Biochemist: The target is a response regulator receiver domain-containing protein from Christiangramia: MTEKIAVIDDDEVYQMIISRYIEKSSAFKQAEYYQFPKEALKYYIENKDNLPSVMLLDINMPLMDGWQFLEALQSQFPDVHDHTKIYIVTSSIAFSDKERFENFPKLAGFLSKPLNVEKLKEIGGSQK

The starting minibinder has 63 residues: MKIRFTVKNKDKPEVSKIIKRIAAENGMTAWLRIVTVMSPDDVEVEATFISDEELARQMAKYQ

Backbone model:
């Protein structure tokens, strides 16, 4: 059972749905939800222990997209991937996003929304 | 229904459990979202409650 998952996504409907699936998975002890990636970044900068074990990071967010957030996070915490498994999530996997994903080889995965309970169980159990 | 309030970071897990228990007792789903980081120890959170019926409708539309 993974200690903490964070969901960074501006889509309130998605967060509502994924929160239900995260609960059903029973794979995580805590879940945190952020609509605003800058607030998540601020929270992590204040204390590295605030970083989750798993992060589901949306690409398409206003003001700061998922790639910009990832770059900022890696700049602040060069060893972040040693502590946090970061999955990029998107409504549709575009060729350009897949190409960009390959430029970040330490990411744990690139996933299409919506995630289901089975996938969340896999993600929460991947540290066996 | 949405309610915003300030909590201590250390209390977020307990608050989350409480709102989810209340929601389940009333045929609802709830989650806690961090809205504003106010200090190292304090965050403004938003608890959202939605009926299980409305959630099912939203899930059907999302697919």
């Amino acid at each position: 059972m993974t200690e903490k998952i964070a969901v960074i996504d501006d889509d309130e409907v998605y967060q509502m749905i994924i929160s239900r699936y995260i609960e059903k998975s029973s794979a995580f002890k805590q879940a945190e939800y952020y609509q605003f990636p800058k607030e998540a970044l601020k929270y992590y900068i204040e204390n590295k222990d605030n970083l989750p074990s798993v992060m589901l990071l949306d690409i398409n967010m206003p003001l700061m997209d998922g790639w910009q957030f990832l770059e900022a996070l890696q700049s602040q915490f060069p060893d972040v991937h040693d502590h946090t498994k970061i999955y990029i999530v998107t409504s549709s996997i575009a060729f350009s996003d897949k190409e960009r994903f390959e430029n970040f080889p330490k990411l744990a995965g690139f996933l299409s929304k919506p995630l289901n309970v089975e996938k969340l169980k896999e993600i929460g159990g991947s540290q066996k | 229904m949405k309610i915003r309030f300030t909590v201590k970071n250390k209390d977020k897990p307990e608050v989350s459990k409480i709102i989810k228990r209340i929601a389940a007792e009333n045929g609802m789903t709830a989650w806690l979202r961090i809205v504003t980081v106010m200090s190292p120890d304090d965050v403004e959170v938003e608890a959202t409650f939605i009926s299980d019926e409305e959630l099912a409708r939203q899930m059907a539309k999302y697919q």

Where does it sit?

Structural biologist: All structures and outcomes here are computed, not measured. The binder's second strand pairs with the target's strand at Tyr33 and reaches Glu39, Lys42 and Tyr43. Its second helix covers the target's helical Met16, Ile17 and Arg20.

Biochemist: Call the best design so far the template. What does p.Val37Asp in the second strand do?

Structural biologist: It is predicted to bind worse. Valine rests against target Lys42 and Tyr43, with backbone hydrogen bonds to Glu39 and Lys42. Aspartate may be repelled by Glu39, but this design cannot be placed reliably.

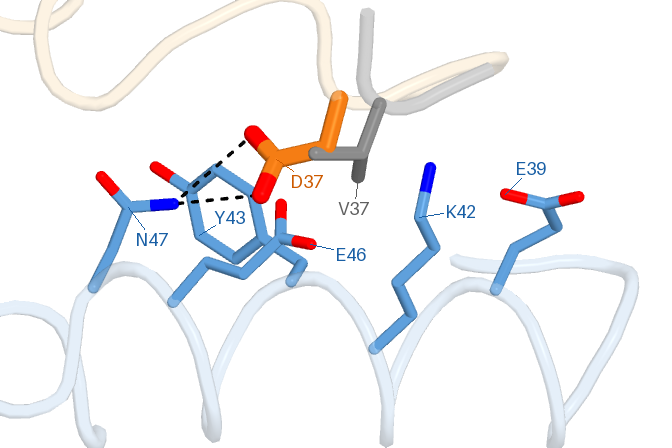
The p.Val37Asp site, old side chain gray and new orange, with target residues including Glu39, Lys42 and Tyr43 blue. Dashes in these pictures mark polar contacts in a single prediction; the discussion ignores those that don't recur across predictions.

Biochemist: What about p.Asn9Lys in the first helix, p.Trp31Phe in the second strand and p.Leu55Phe in the second helix?

Structural biologist: This design is predicted to bind far better and becomes the template. Phe31 keeps tryptophan's contacts with target Met16, Ser19 and Tyr33 and adds Glu12 and Gln15, suggesting the smaller ring fits more snugly. Lys9 still touches target Tyr43, and Phe55 still covers Met16, Ile17 and Arg20. No single mutation can take the credit yet.

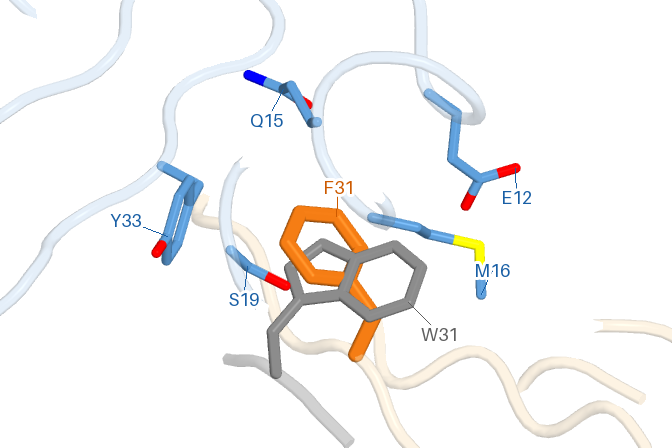
The p.Trp31Phe site amid target Glu12, Gln15, Met16, Ser19 and Tyr33.

Biochemist: And p.Thr29Tyr, in the second strand?

Structural biologist: It is predicted to bind more tightly, and is carried forward. Threonine only grazes target Arg20. The longer tyrosine lies against Arg20 and Glu23 and hydrogen-bonds to Ser19 and Glu23, so reach probably helps.

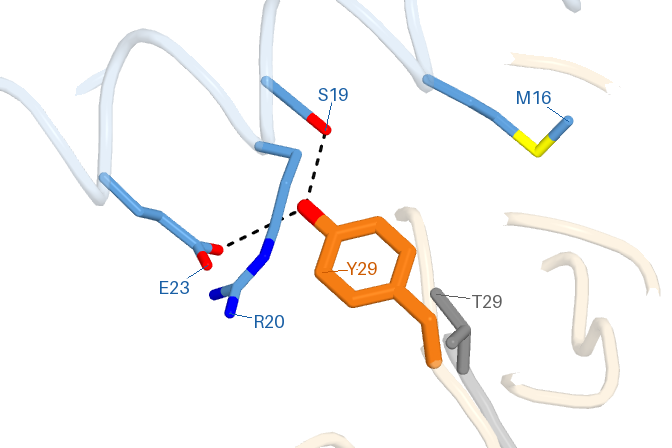
The p.Thr29Tyr site with target Met16, Ser19, Arg20 and Glu23.

Biochemist: How do p.Phe31Leu, p.Ile34Tyr and p.Gln58Ile fare together?

Structural biologist: The combination is predicted to bind more weakly, so the template stays. Leu31 loses target Glu12 and Ser19. Further along that strand, binder Tyr34 gains hydrogen bonds to target Glu32 and Tyr43 but loses backbone pairing with Gln35. Ile58, in the second helix, settles against target Ile17. The losses may outweigh the gains.

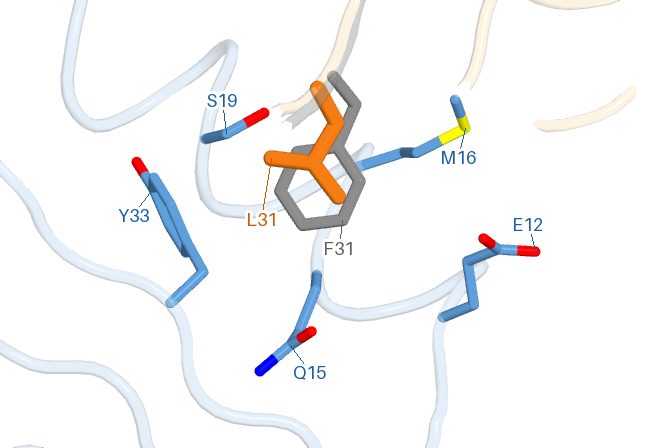
The p.Phe31Leu site with target Glu12, Gln15, Met16, Ser19 and Tyr33.

Biochemist: What of p.Thr36Lys, in the second strand?

Structural biologist: It is predicted to bind worse. Either side chain merely brushes target Glu39, and no salt bridge forms. Binder Tyr62 trades target Pro114 for Val13, but the contacts offer no clear explanation.

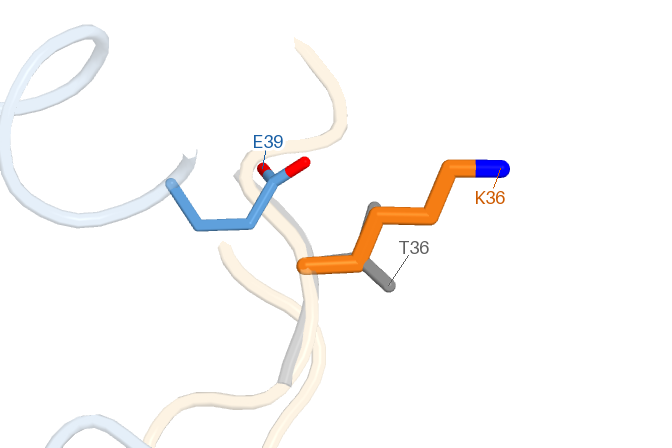
The p.Thr36Lys site beside target Glu39.

Biochemist: And p.Arg33Thr, on the same strand?

Structural biologist: That design is predicted to bind far more weakly. Arginine forms a salt bridge with target Glu12 and hydrogen bonds with Gln15 and Gln35. Threonine only touches target Tyr33 and Tyr34, apparently lacking the length and charge to link the target's helix and strand.

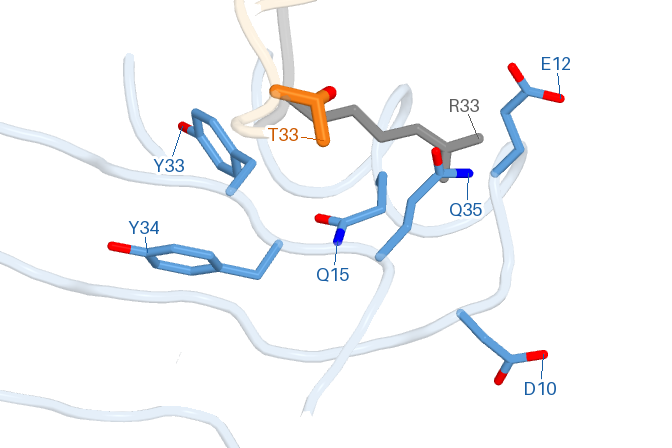
The p.Arg33Thr site with target residues including Glu12, Gln15 and Gln35.

Biochemist: What happens with p.Ile19Leu in the first helix?

Structural biologist: Predicted binding is about the same, and the template stays. Neither residue contacts the target consistently, which may explain the tolerance.

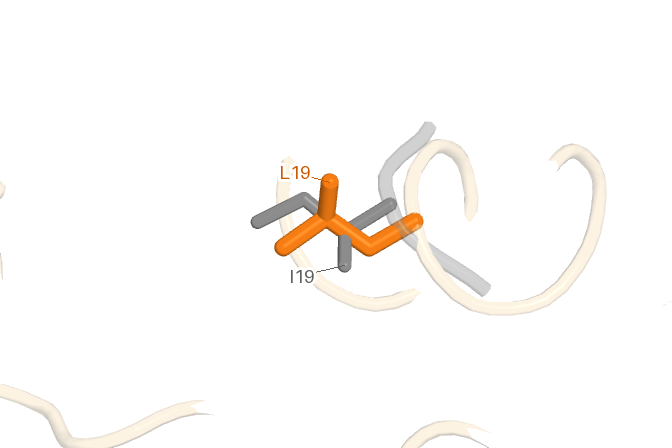
The p.Ile19Leu site, with no target residue near enough to draw.

Biochemist: How about p.Lys9Phe and p.Ile34Leu, with p.Ile50Val in the third strand?

Structural biologist: Together they are predicted to bind far worse, with no trustworthy placement. In the template, Lys9 touches target Tyr43, Ile34 pairs with the backbone of Tyr33 and Gln35, and Ile50 meets Met16. Leucine favors strands less than isoleucine, and valine is shorter, but the cause cannot be isolated.

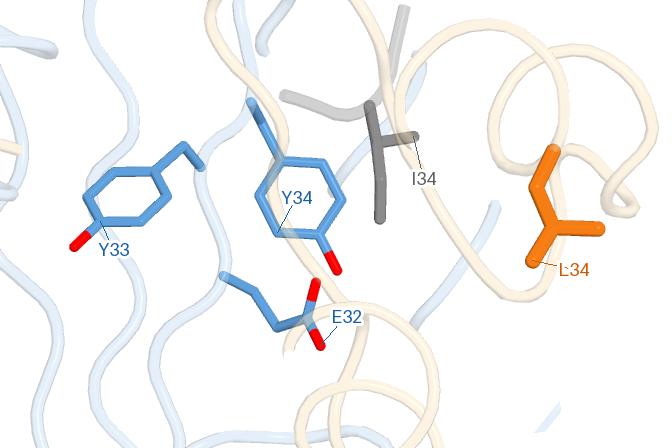
The p.Ile34Leu variant laid onto the template's pose, with target Glu32, Tyr33 and Tyr34.

Biochemist: And p.Thr48Phe, in the third strand?

Structural biologist: It is predicted to bind more weakly. Threonine hydrogen-bonds to target Glu12, whereas phenylalanine can only lean against it, probably a poor exchange beside a carboxylate. Binder Arg33 also loses its hydrogen bond to target Gln35.

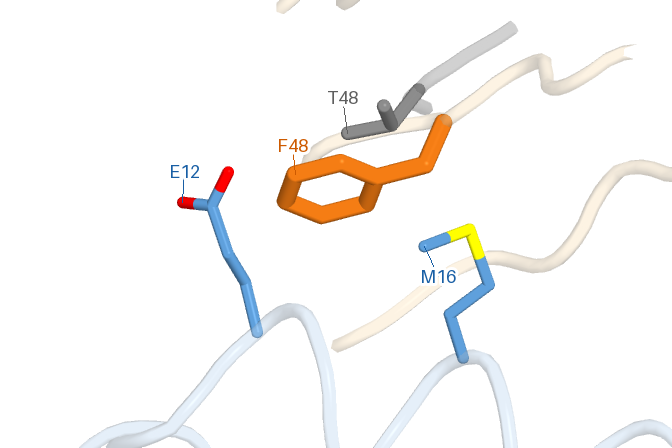
The p.Thr48Phe site with target Glu12 and Met16.

Biochemist: What does p.Lys20Val do in the first helix?

Structural biologist: The design is predicted to bind far worse. Lysine makes a salt bridge with target Glu23, which valine cannot. That loss is a plausible cause, though the new binding geometry is too uncertain to interpret.

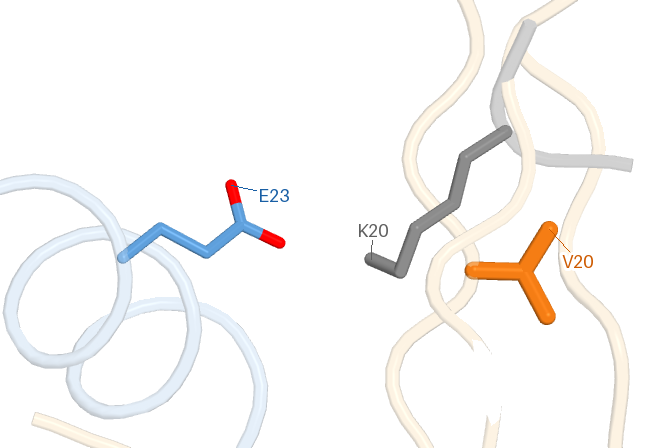
The p.Lys20Val variant laid onto the template's pose, beside target Glu23.

Biochemist: What about p.Lys2Arg in the first strand, with p.Lys9Arg and p.Ile34Thr?

Structural biologist: This set is predicted to bind worse. Arg2 keeps the salt bridge to target Glu12, Arg9 stays against Tyr43, and Thr34 preserves the strand pairing. Binder Val43 loses target Tyr43 while Pro40 gains target Glu46. Such similar contacts leave the decline unexplained.

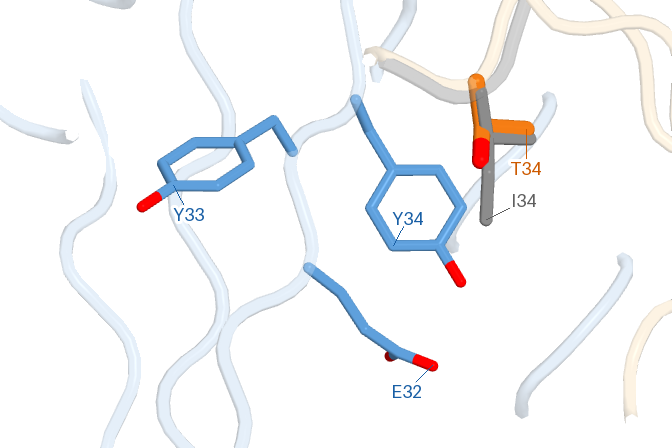
The p.Ile34Thr site with target Glu32, Tyr33 and Tyr34.

Biochemist: And p.Lys12Met, in the first helix?

Structural biologist: It is predicted to bind better, giving a new template. Lys12 forms a salt bridge with target Glu32, while methionine makes no lasting target contact. Binder Lys9 takes over that bridge, despite lying near target Lys4, and Val35 gains contact with target Gln35. The benefit may therefore be indirect.

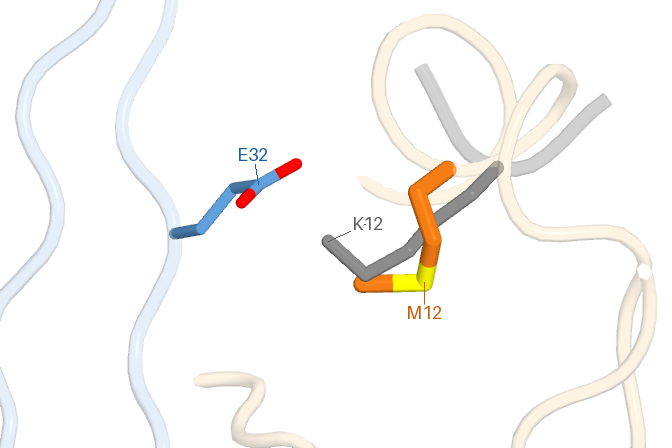
The p.Lys12Met site beside target Glu32.

Biochemist: How does p.Thr36Lys fare on this template?

Structural biologist: It is predicted to bind about equally well and is not kept. Like threonine, lysine hardly reaches target Glu39. On neither template does a nearby opposite charge produce a salt bridge.

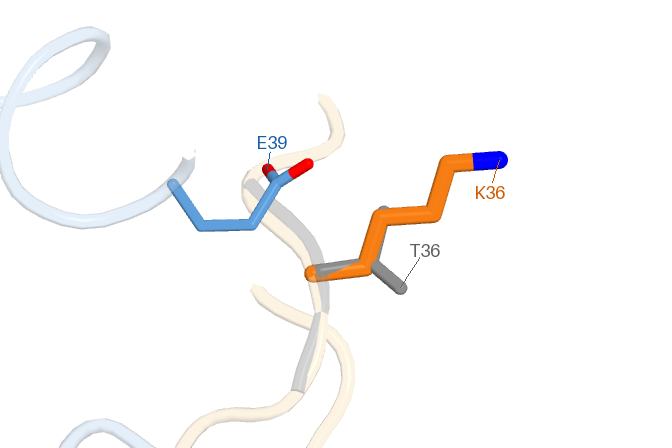
The p.Thr36Lys site with target Glu39.

Biochemist: What about p.Phe31Trp, restoring the starting residue?

Structural biologist: The reversal is predicted to bind far more weakly. Tryptophan keeps target Met16 and Ser19 but loses Glu12, Gln15 and Tyr33. Hydrogen bonds from binder Tyr29 to Glu23 and binder Thr48 to Glu12 also disappear. This isolates position 31 and suggests the larger ring disturbs its neighbors.

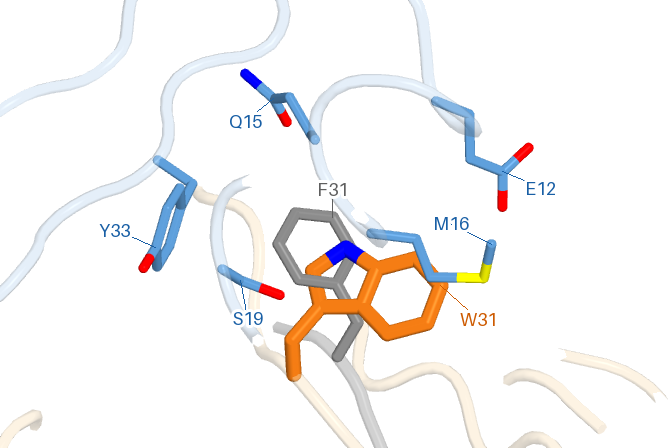
The p.Phe31Trp site amid target Glu12, Gln15, Met16, Ser19 and Tyr33.

Biochemist: And p.Tyr62His, in the second helix?

Structural biologist: Predicted binding is essentially unchanged, so tyrosine stays. Histidine retains target Ile17 and exchanges Tyr14 for Val13, so either ring seems to serve.

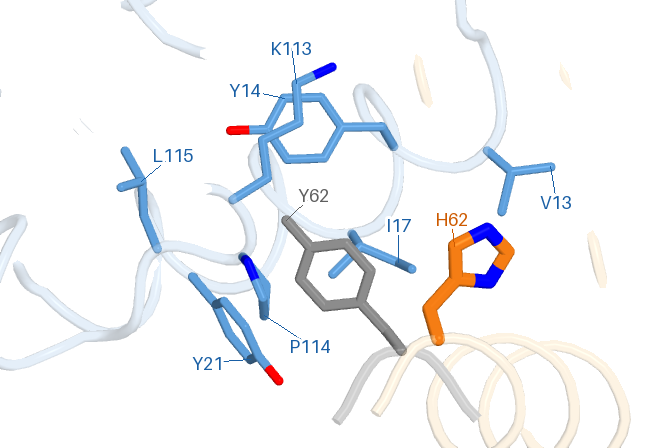
The p.Tyr62His site with target residues including Val13, Tyr14 and Ile17.

Biochemist: What about p.Lys9Asn, another return to the start?

Structural biologist: It is predicted to bind about as tightly, and Lys9 remains. Asparagine keeps contact with target Tyr43 and hydrogen-bonds to it. It gives up both the Glu32 salt bridge and the like-charge encounter with target Lys4, changes that may cancel.

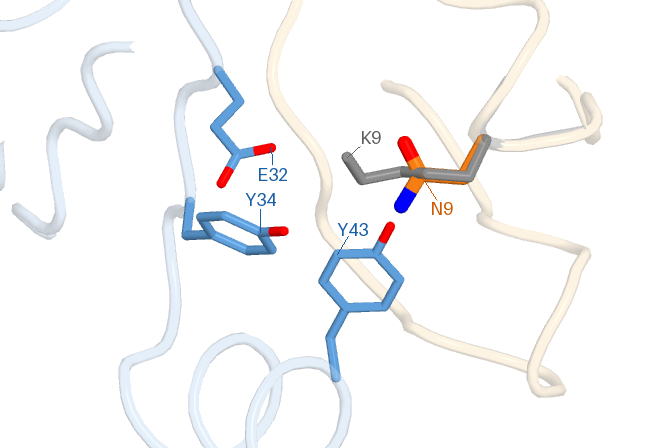
The p.Lys9Asn site with target Glu32, Tyr34 and Tyr43.

Biochemist: And p.Phe31Tyr?

Structural biologist: That mutation is predicted to bind far worse. Tyrosine gains a hydrogen bond to the backbone of target Met16 but loses contact with Glu12. Binder Tyr29 and Arg33 lose their hydrogen bonds to target Glu23 and Gln15, respectively. Accommodating the hydroxyl seems to cost more than it returns.

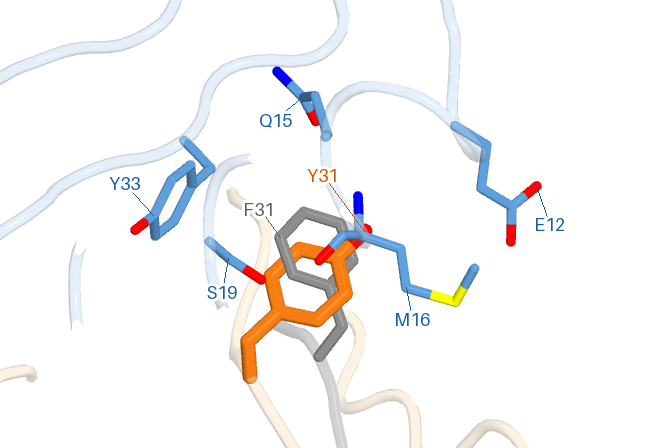
The p.Phe31Tyr site amid target Glu12, Gln15, Met16, Ser19 and Tyr33.

Biochemist: Which design comes out best?

Structural biologist: The one carrying p.Asn9Lys, p.Lys12Met, p.Thr29Tyr, p.Trp31Phe and p.Leu55Phe. It is predicted to bind far better than the start, with a confidently modelled interface: MKIRFTVKKKDMPEVSKIIKRIAAENGMYAFLRIVTVMSPDDVEVEATFISDEEFARQMAKYQ

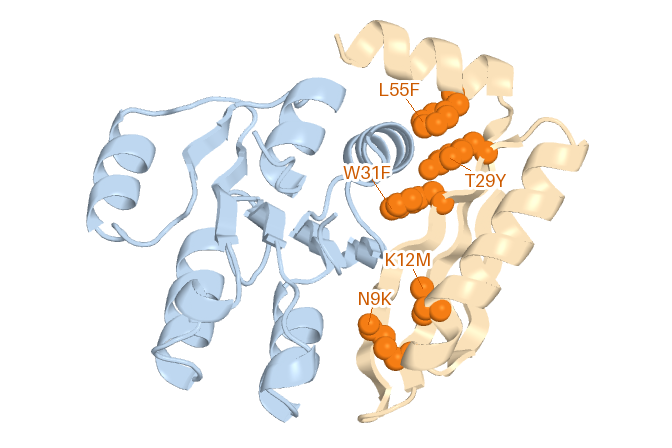
The whole final complex, target pale blue and binder pale orange, with side chains that differ from the start as orange spheres.

Biochemist: So what does this target want from a binder?

Structural biologist: The predictions favor a strand that pairs with the target's through binder Ile34 and presents Phe31 against Met16 and Tyr33, Tyr29 toward Ser19 and Glu23, and Arg33 toward Glu12, Gln15 and Gln35. Around it, they favor nonpolar Val37, positive Lys20 opposite target Glu23, Thr48's hydroxyl beside target Glu12, and methionine over lysine at binder position 12. Binder Ile50, Phe55 and Met59 cover the target's Met16 and Ile17 patch, though their separate contributions are untested.

Binder positions 9, 19 and 62 tolerate the single mutations tried. The predictions argue against tryptophan or tyrosine at 31, and possibly leucine, as well as shortening Arg33 or Lys20, an acid at 37, or a bulky nonpolar ring at 48.